Mutating a minibinder against a RING-type domain-containing protein

The binder in this tutorial covers a helical surface of a RING-type domain-containing protein from Triticinae. The surface is rich in glutamate and arginine, with nonpolar patches of methionine, tryptophan, phenylalanine and leucine among the charges. All structures and binding effects described here are computed, and experiments would be needed to confirm them.

The target sequence is: MDSVDQDRLEDEAMIETRRRWRWSQEQIDEFLRERTRDREELRQELAAELRERESMEYERRHRDRASGPAMLDLFIPSVGETREQTCGVCLEDFLEGGKKLRRMPCYHSFHQRCIFDWLRFNRRCPVCRFAITSVEEQRALDRAKAEAPATCGDRSEPAKRPRQNPATD

The starting minibinder, 75 residues long, is: MTEKEREQDLLVLKIEYRDLKRKMNREYKRMFKKIIKFEPGSKEMKEIQENYDKFRKKNEKKLKNIEKMIKEKEQ

Folding the sequences together gives this model.
Amino acid sequence: MDSVDQDRLEDEAMIETRRRWRWSQEQIDEFLRERTRDREELRQELAAELRERESMEYERRHRDRASGPAMLDLFIPSVGETREQTCGVCLEDFLEGGKKLRRMPCYHSFHQRCIFDWLRFNRRCPVCRFAITSVEEQRALDRAKAEAPATCGDRSEPAKRPRQNPATD
Amino acid sequence: MTEKEREQDLLVLKIEYRDLKRKMNREYKRMFKKIIKFEPGSKEMKEIQENYDKFRKKNEKKLKNIEKMIKEKEQ
């Protein structure tokens, strides 16, 4: 039962009841205009709440995605170096001279495009669920490095890092 | 007045009660979201509270009247 059909049935019942209560047509018309306005306001508020919930769920999913540095650090095996002969994402064979491969730290290998598309939404290996560094974890690591004491007594290791913009919070 | 008419009146009154209660809850939430943007005691905060209080008092009277009509029909 859709809500539009329910609203119509309720309005018809209210009109019939108001006529038994001897309301004028003008009174009934004003009553219905107010109900229509109230429904439109409710519909707009529910739609806004749904959009907000979807936005929060989208952000929650993206907190668990793999970081760019972690993805780029993945080992690039040759076809002869892989333990399996097919990509666990697309189920196609690994071919010499073909698509570039990437190996997760758990030693499962995939076509680069397949595993990168996966890791943008899920930091865990599709086969065994081994996790690499997430975006959120990477931000915490970067913040910790930026806050490390500059006085180390020996060489100035931070001289190269982190010359970062200070707005990365 | 027939039994069918009394049952129809009760259905309509209960729907109106439900709808009015929902409207009052929505306006309370809307008022709260507006108020937290202003400092306590500000002119804007007082104006928002006064407008909400007028709305609340008017509709609480409507709710009580609907409740009375429902109780009368259930007797």

The binder has two helices joined by a loop. On its first helix, Val12, Leu13 and Ile15 meet the target around Met14 and Trp21, while Glu16, Asp19 and Lys23 form salt bridges nearby. Each design below is made from the running best, initially this sequence, and compared with it.

For the V12L variant, predicted binding to the target deteriorates. The binder's Val12 nestles against target Ala13, Met14 and Thr17. Leucine keeps Ala13 and Met14 but loses Thr17, and the pose shifts. New polar contacts appear elsewhere, but binder Gln8 gives up its hydrogen bonds to target Glu16 and Arg20. The compact valine seems to fit this spot better than a longer side chain, and it stays.

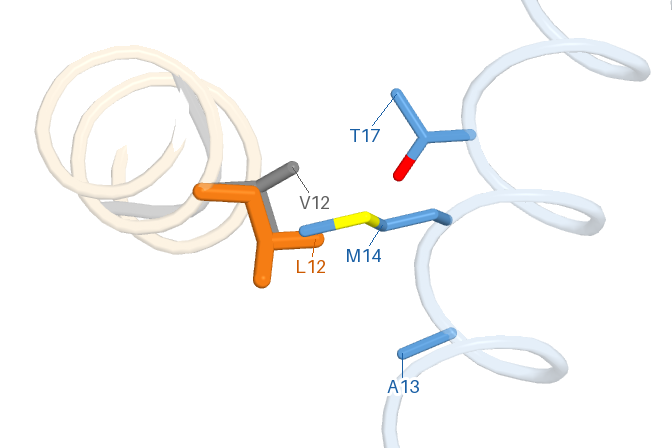
V12L beside target Ala13, Met14 and Thr17, with the old binder laid onto the new pose, the old side chain gray, the new one orange and target residues blue. Throughout, dashed lines are the polar contacts of just the one model drawn; only those that persist from model to model count as bonds in the text.

For I15T with E50Q, computed binding to the target is much higher. In the first helix, Ile15 touches target Glu10 and Met14, whereas the smaller, more polar threonine touches only Met14. In the second helix, Glu50 has no lasting partner, and the uncharged glutamine just grazes target Leu91. Elsewhere, the backbone of binder Ile36 gains a hydrogen bond to target Arg63, and binder Glu39 gains a salt bridge to Arg124 in the target's RING domain. Better seating around the binder's loop may explain the gain, though neither mutation can be credited alone. Both are carried forward.

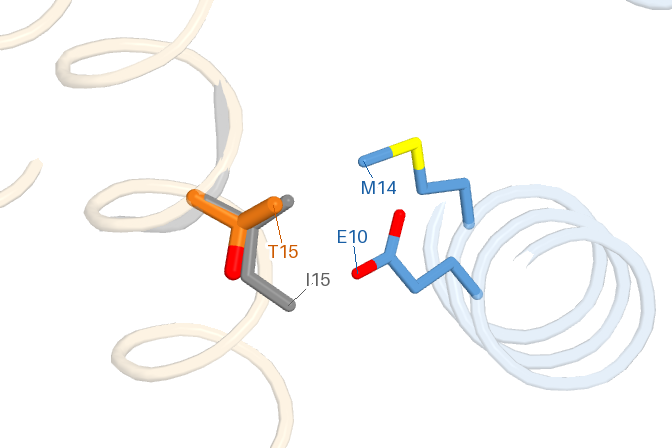
I15T beside target Glu10 and Met14, with the old binder laid onto the new pose.

Given Y52H, the variant is expected to surpass the running best in binding the target. Tyr52, in the binder's second helix, only brushes target Cys90, and the smaller histidine does the same, so the contacts do not explain the improvement. His52 joins Thr15 and Gln50 in the running best.

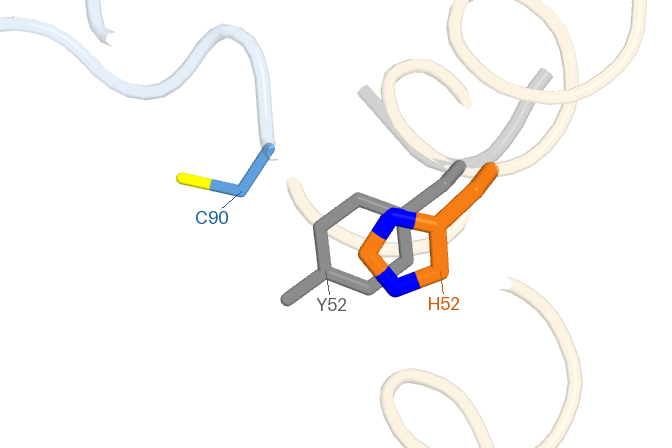
Y52H beside target Cys90.

As far as binding the target goes, T15L with R56A is predicted to be strongly detrimental. Leucine at binder position 15 leans on target Glu10 instead of Met14. In the second helix, alanine cannot reach target Glu92, against which Arg56 rests. The pose shifts, binder Glu16 leaves target Phe31, and binder Asn25 and Tyr28 lose contacts with target Arg113. This design alone cannot divide the blame, and neither mutation is kept.

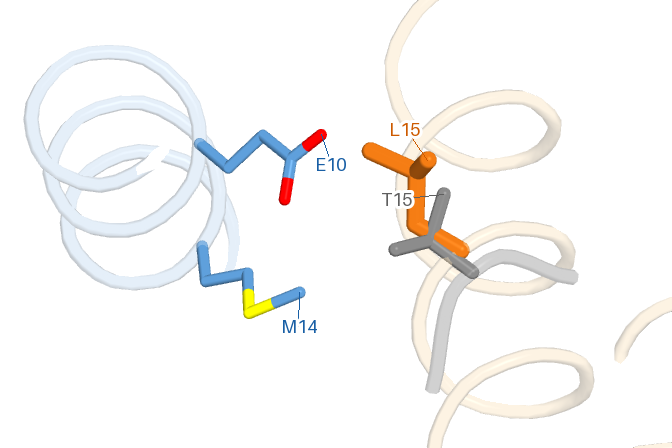
T15L, in the design that also carries R56A, beside target Glu10 and Met14.

For the variant with T15L alone, modelled binding to the target persists about unchanged. Leucine again trades target Met14 for Glu10, and binder Glu16 again leaves target Phe31, so these changes appear affordable. That points to R56A, alone or in combination, as the source of the previous loss. It also cautions against attributing the earlier gain simply to a smaller residue at position 15. Thr15 stays.

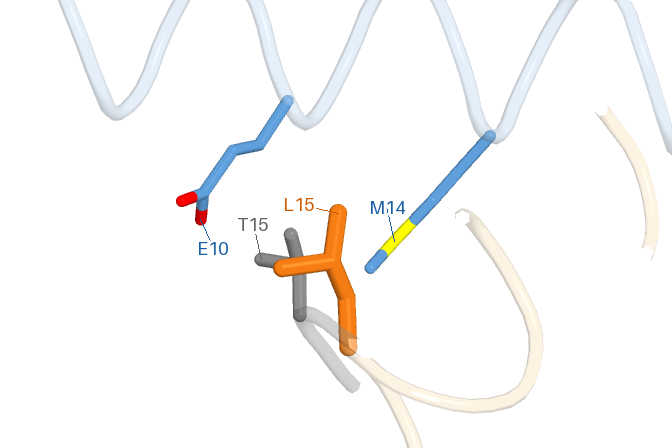
T15L alone beside target Glu10 and Met14.

For K33R with E60K, predicted binding to the target is steady. Lys33, in the binder's first helix, pairs with target Glu49, and arginine extends the pairing to Glu45 and Glu52. In the second helix, Lys60 removes a negative charge from beside target Glu92 but scarcely contacts it. Both changes look attractive, yet binder Lys23 loses its salt bridge to target Glu34, and exposed ion pairs often add little because water competes for them. The running best is unchanged.

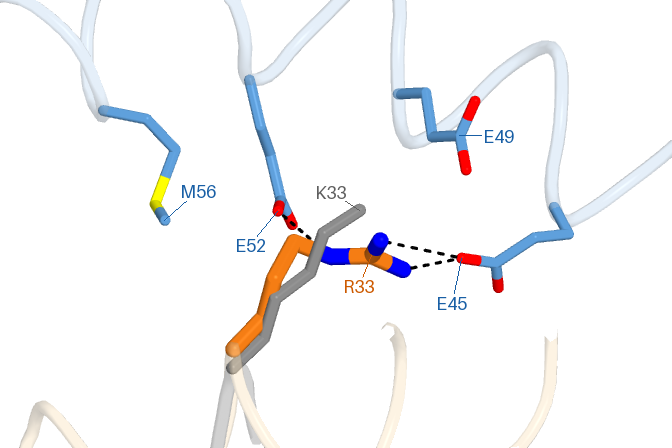
K33R beside target Glu45, Glu49, Glu52 and Met56.

Given V12E and L13G, the variant is expected to fall short of the running best in binding the target. Binder Glu12 loses target Ala13 but reaches Trp21 and forms a salt bridge with Arg18. Gly13 gives up most of leucine's contact with that tryptophan, and binder Thr15 and Glu16 come away from target Met14. Lost nonpolar packing, perhaps with glycine's tendency to loosen a helix, plausibly outweighs the new ion pair. Both mutations are dropped.

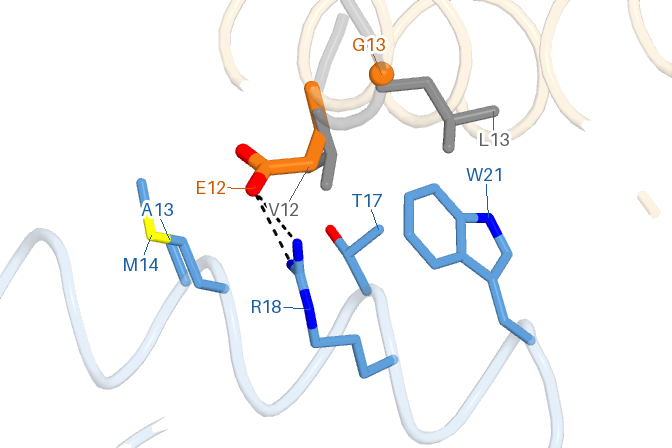
V12E and L13G beside target Ala13, Met14, Thr17, Arg18 and Trp21.

As far as binding the target goes, E16D with D53A is computed to be neutral. The shorter Asp16 on the binder keeps the salt bridge to target Arg18 while losing contact with Met14 and Phe31. In the second helix, Ala53 lies against target Leu91 just as aspartate does. Nearby contacts rearrange, including a new salt bridge from binder Arg56 to target Glu92. Charge may matter more than length at position 16. Neither mutation is adopted.

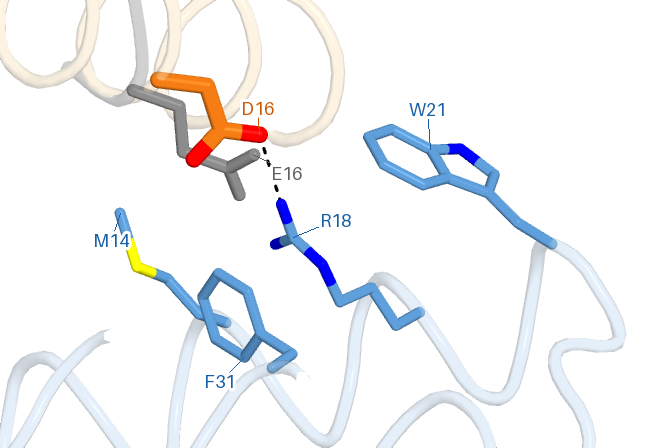
E16D beside target Met14, Arg18, Trp21 and Phe31.

For the F38L variant, binding to the target is predicted to remain about the same. Phe38 sits in the binder's loop and only skims target Trp118, as does leucine. The aromatic ring seems to contribute little to the interface, but with nothing gained, Phe38 stays.

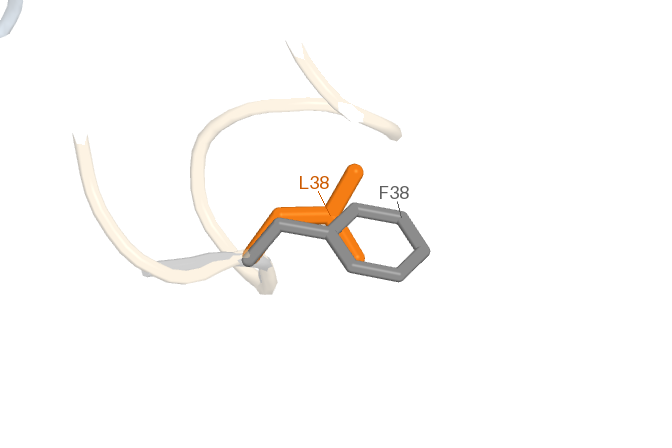
F38L, with no target residue close enough to be drawn.

For N25S, computed binding to the target holds level. Asn25, in the binder's first helix, forms a hydrogen bond to target Arg113 that the shorter serine does not maintain. Binder Tyr28 also loses its hydrogen bond to target Asp117. These bonds appear dispensable, possibly because water can replace them. The running best retains Asn25.

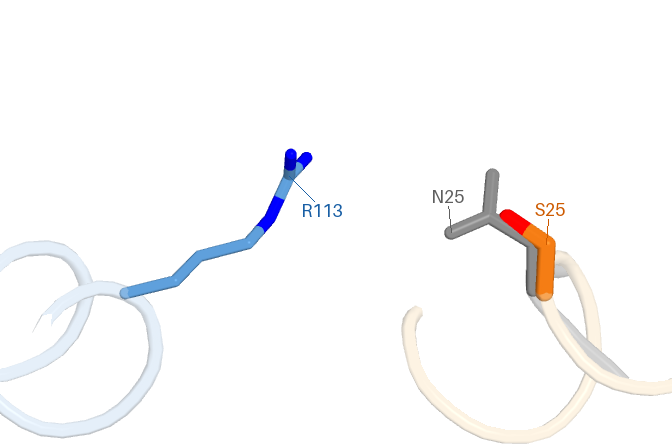
N25S beside target Arg113.

Given M31A, the variant is expected to bind the target less well than the running best. Met31, in the binder's first helix, makes only glancing contact with target Val89 and Cys90, and alanine has no stable contact. Binder His52 settles against Cys90, while binder Pro40 loses contact with target Arg124. Methionine may fill space that supports the surrounding interface, despite its light direct contact. It is retained.

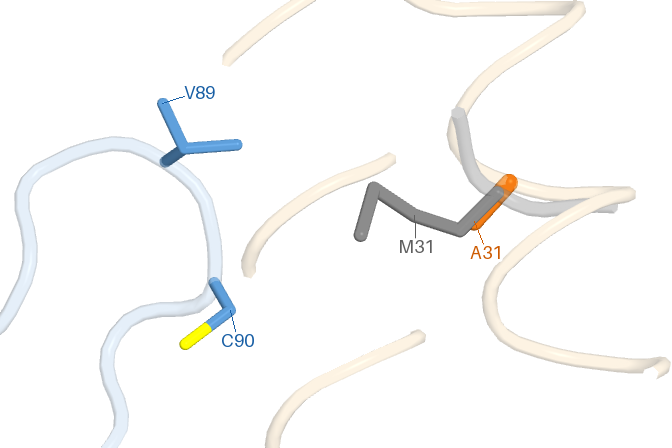
M31A beside target Val89 and Cys90.

As far as predicted binding goes, P40V with M45L is detrimental. Pro40, in the binder's loop, fits among target Trp118, Arg124, Pro126 and Arg129, with a backbone hydrogen bond to Arg129. Valine picks up target Val127 but loses Arg124 and that bond. In the second helix, Met45 touches target Trp118 and Pro126, while leucine reaches only Trp118. Binder Glu39 also loses its salt bridge to Arg124, and binder Gly41 its backbone hydrogen bond to Pro126. Proline's rigidity may shape the loop for these contacts, although the two mutations are not separated here. Both are discarded.

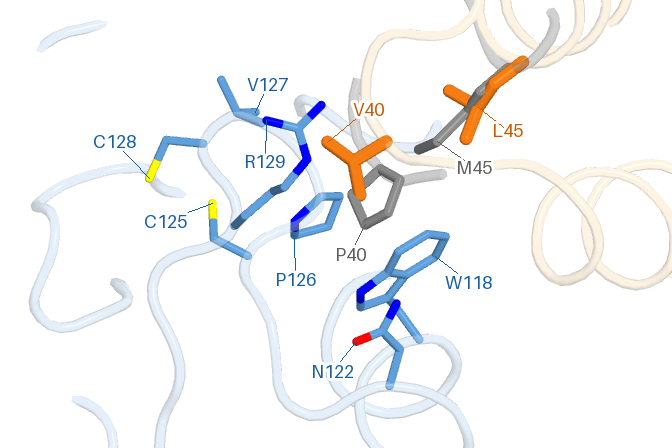
P40V and M45L beside target Trp118, Asn122 and the stretch from Cys125 to Arg129.

For the variant with E16K and K37R, modelled binding to the target deteriorates sharply. Binder Glu16 pairs with target Arg18 and lies against Met14 and Phe31, and lysine keeps none of this. Its neighbours suffer too: binder Val12 leaves target Thr17, Leu13 leaves target Trp21, and Asp19 loses its salt bridge to target Arg35. At the far end of the helix, Arg37 exchanges lysine's faint contact with target Arg63 for a salt bridge to Glu52. Placing a positive charge beside Arg18 is the likelier cause, though it is not tested alone. Neither mutation is kept.

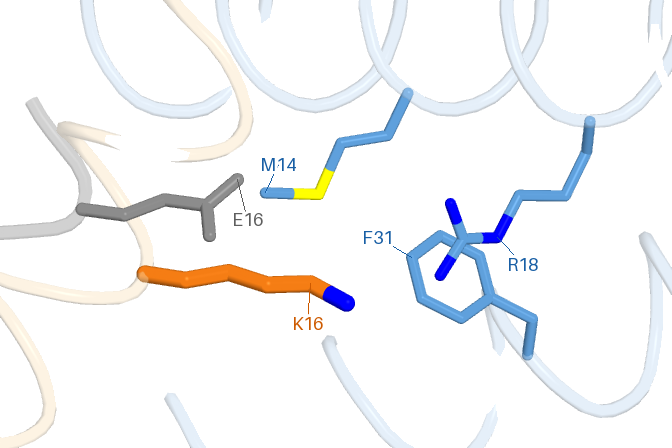
E16K beside target Met14, Arg18 and Phe31.

For M69Q, expected binding to the target is steady. Met69, in the binder's second helix, rests on target Trp21, and the more polar glutamine hardly reaches it. Binder Asp9 and Leu13 also contact this ring, which may make the methionine redundant. The running best stays as it is.

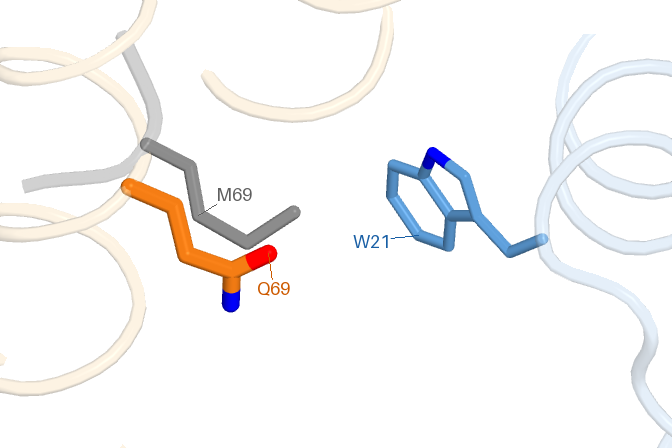
M69Q beside target Trp21.

Given Q49A, the variant is expected to fall far short of the running best in binding the target. Gln49, in the binder's second helix, forms hydrogen bonds to the backbone of target Gly88 and Val89 and lies against Leu91. Alanine keeps only the Leu91 contact, and binder Glu39 and Pro40 both lose target Arg124. New contacts from binder Gln50 and Arg56 do not compensate. Because backbone groups have little freedom to move, the glutamine's amide probably helps fix the binder's position on the RING domain. Gln49 stays.

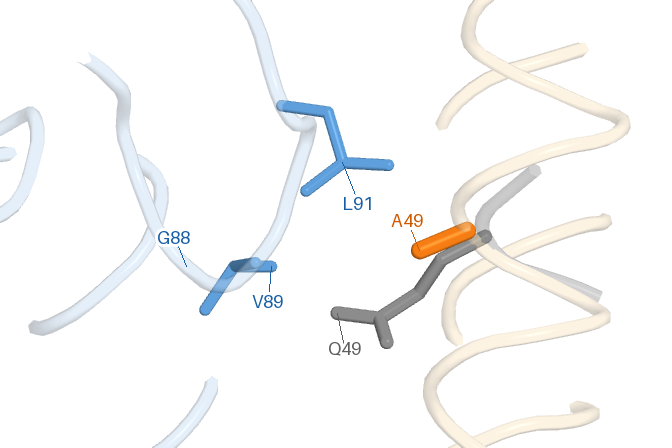
Q49A beside target Gly88, Val89 and Leu91.

The best design overall carries I15T, E50Q and Y52H. It is predicted to bind far better than the start, and its interface is modelled with confidence.

Its sequence is: MTEKEREQDLLVLKTEYRDLKRKMNREYKRMFKKIIKFEPGSKEMKEIQQNHDKFRKKNEKKLKNIEKMIKEKEQ

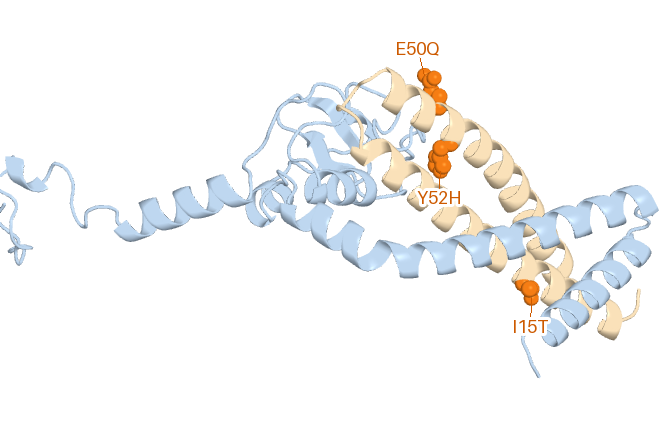
The whole final complex, with the target pale blue, the binder pale orange and the side chains that differ from the start as orange spheres.

The predictions favor a binder that holds both the target's charged helical surface and its RING domain. On the helical surface, they favor a compact valine at binder position 12, a nonpolar residue such as leucine at 13, and an acidic residue at 16 facing target Arg18. On the RING side, they favor binder Gln49 for bonding to the target backbone, long side chains at Met31 and Arg56, and Pro40 with Met45 against target Trp118 and Pro126. Histidine is preferred to tyrosine at binder position 52, and Thr15 and Gln50 are favored as a pair. The changes tried at binder positions 25, 33, 38, 53, 60 and 69 make little difference. The predictions argue against lengthening residue 12, placing a positive charge at 16, trimming 31, 49 or 56 to alanine, and giving up close packing for an extra salt bridge.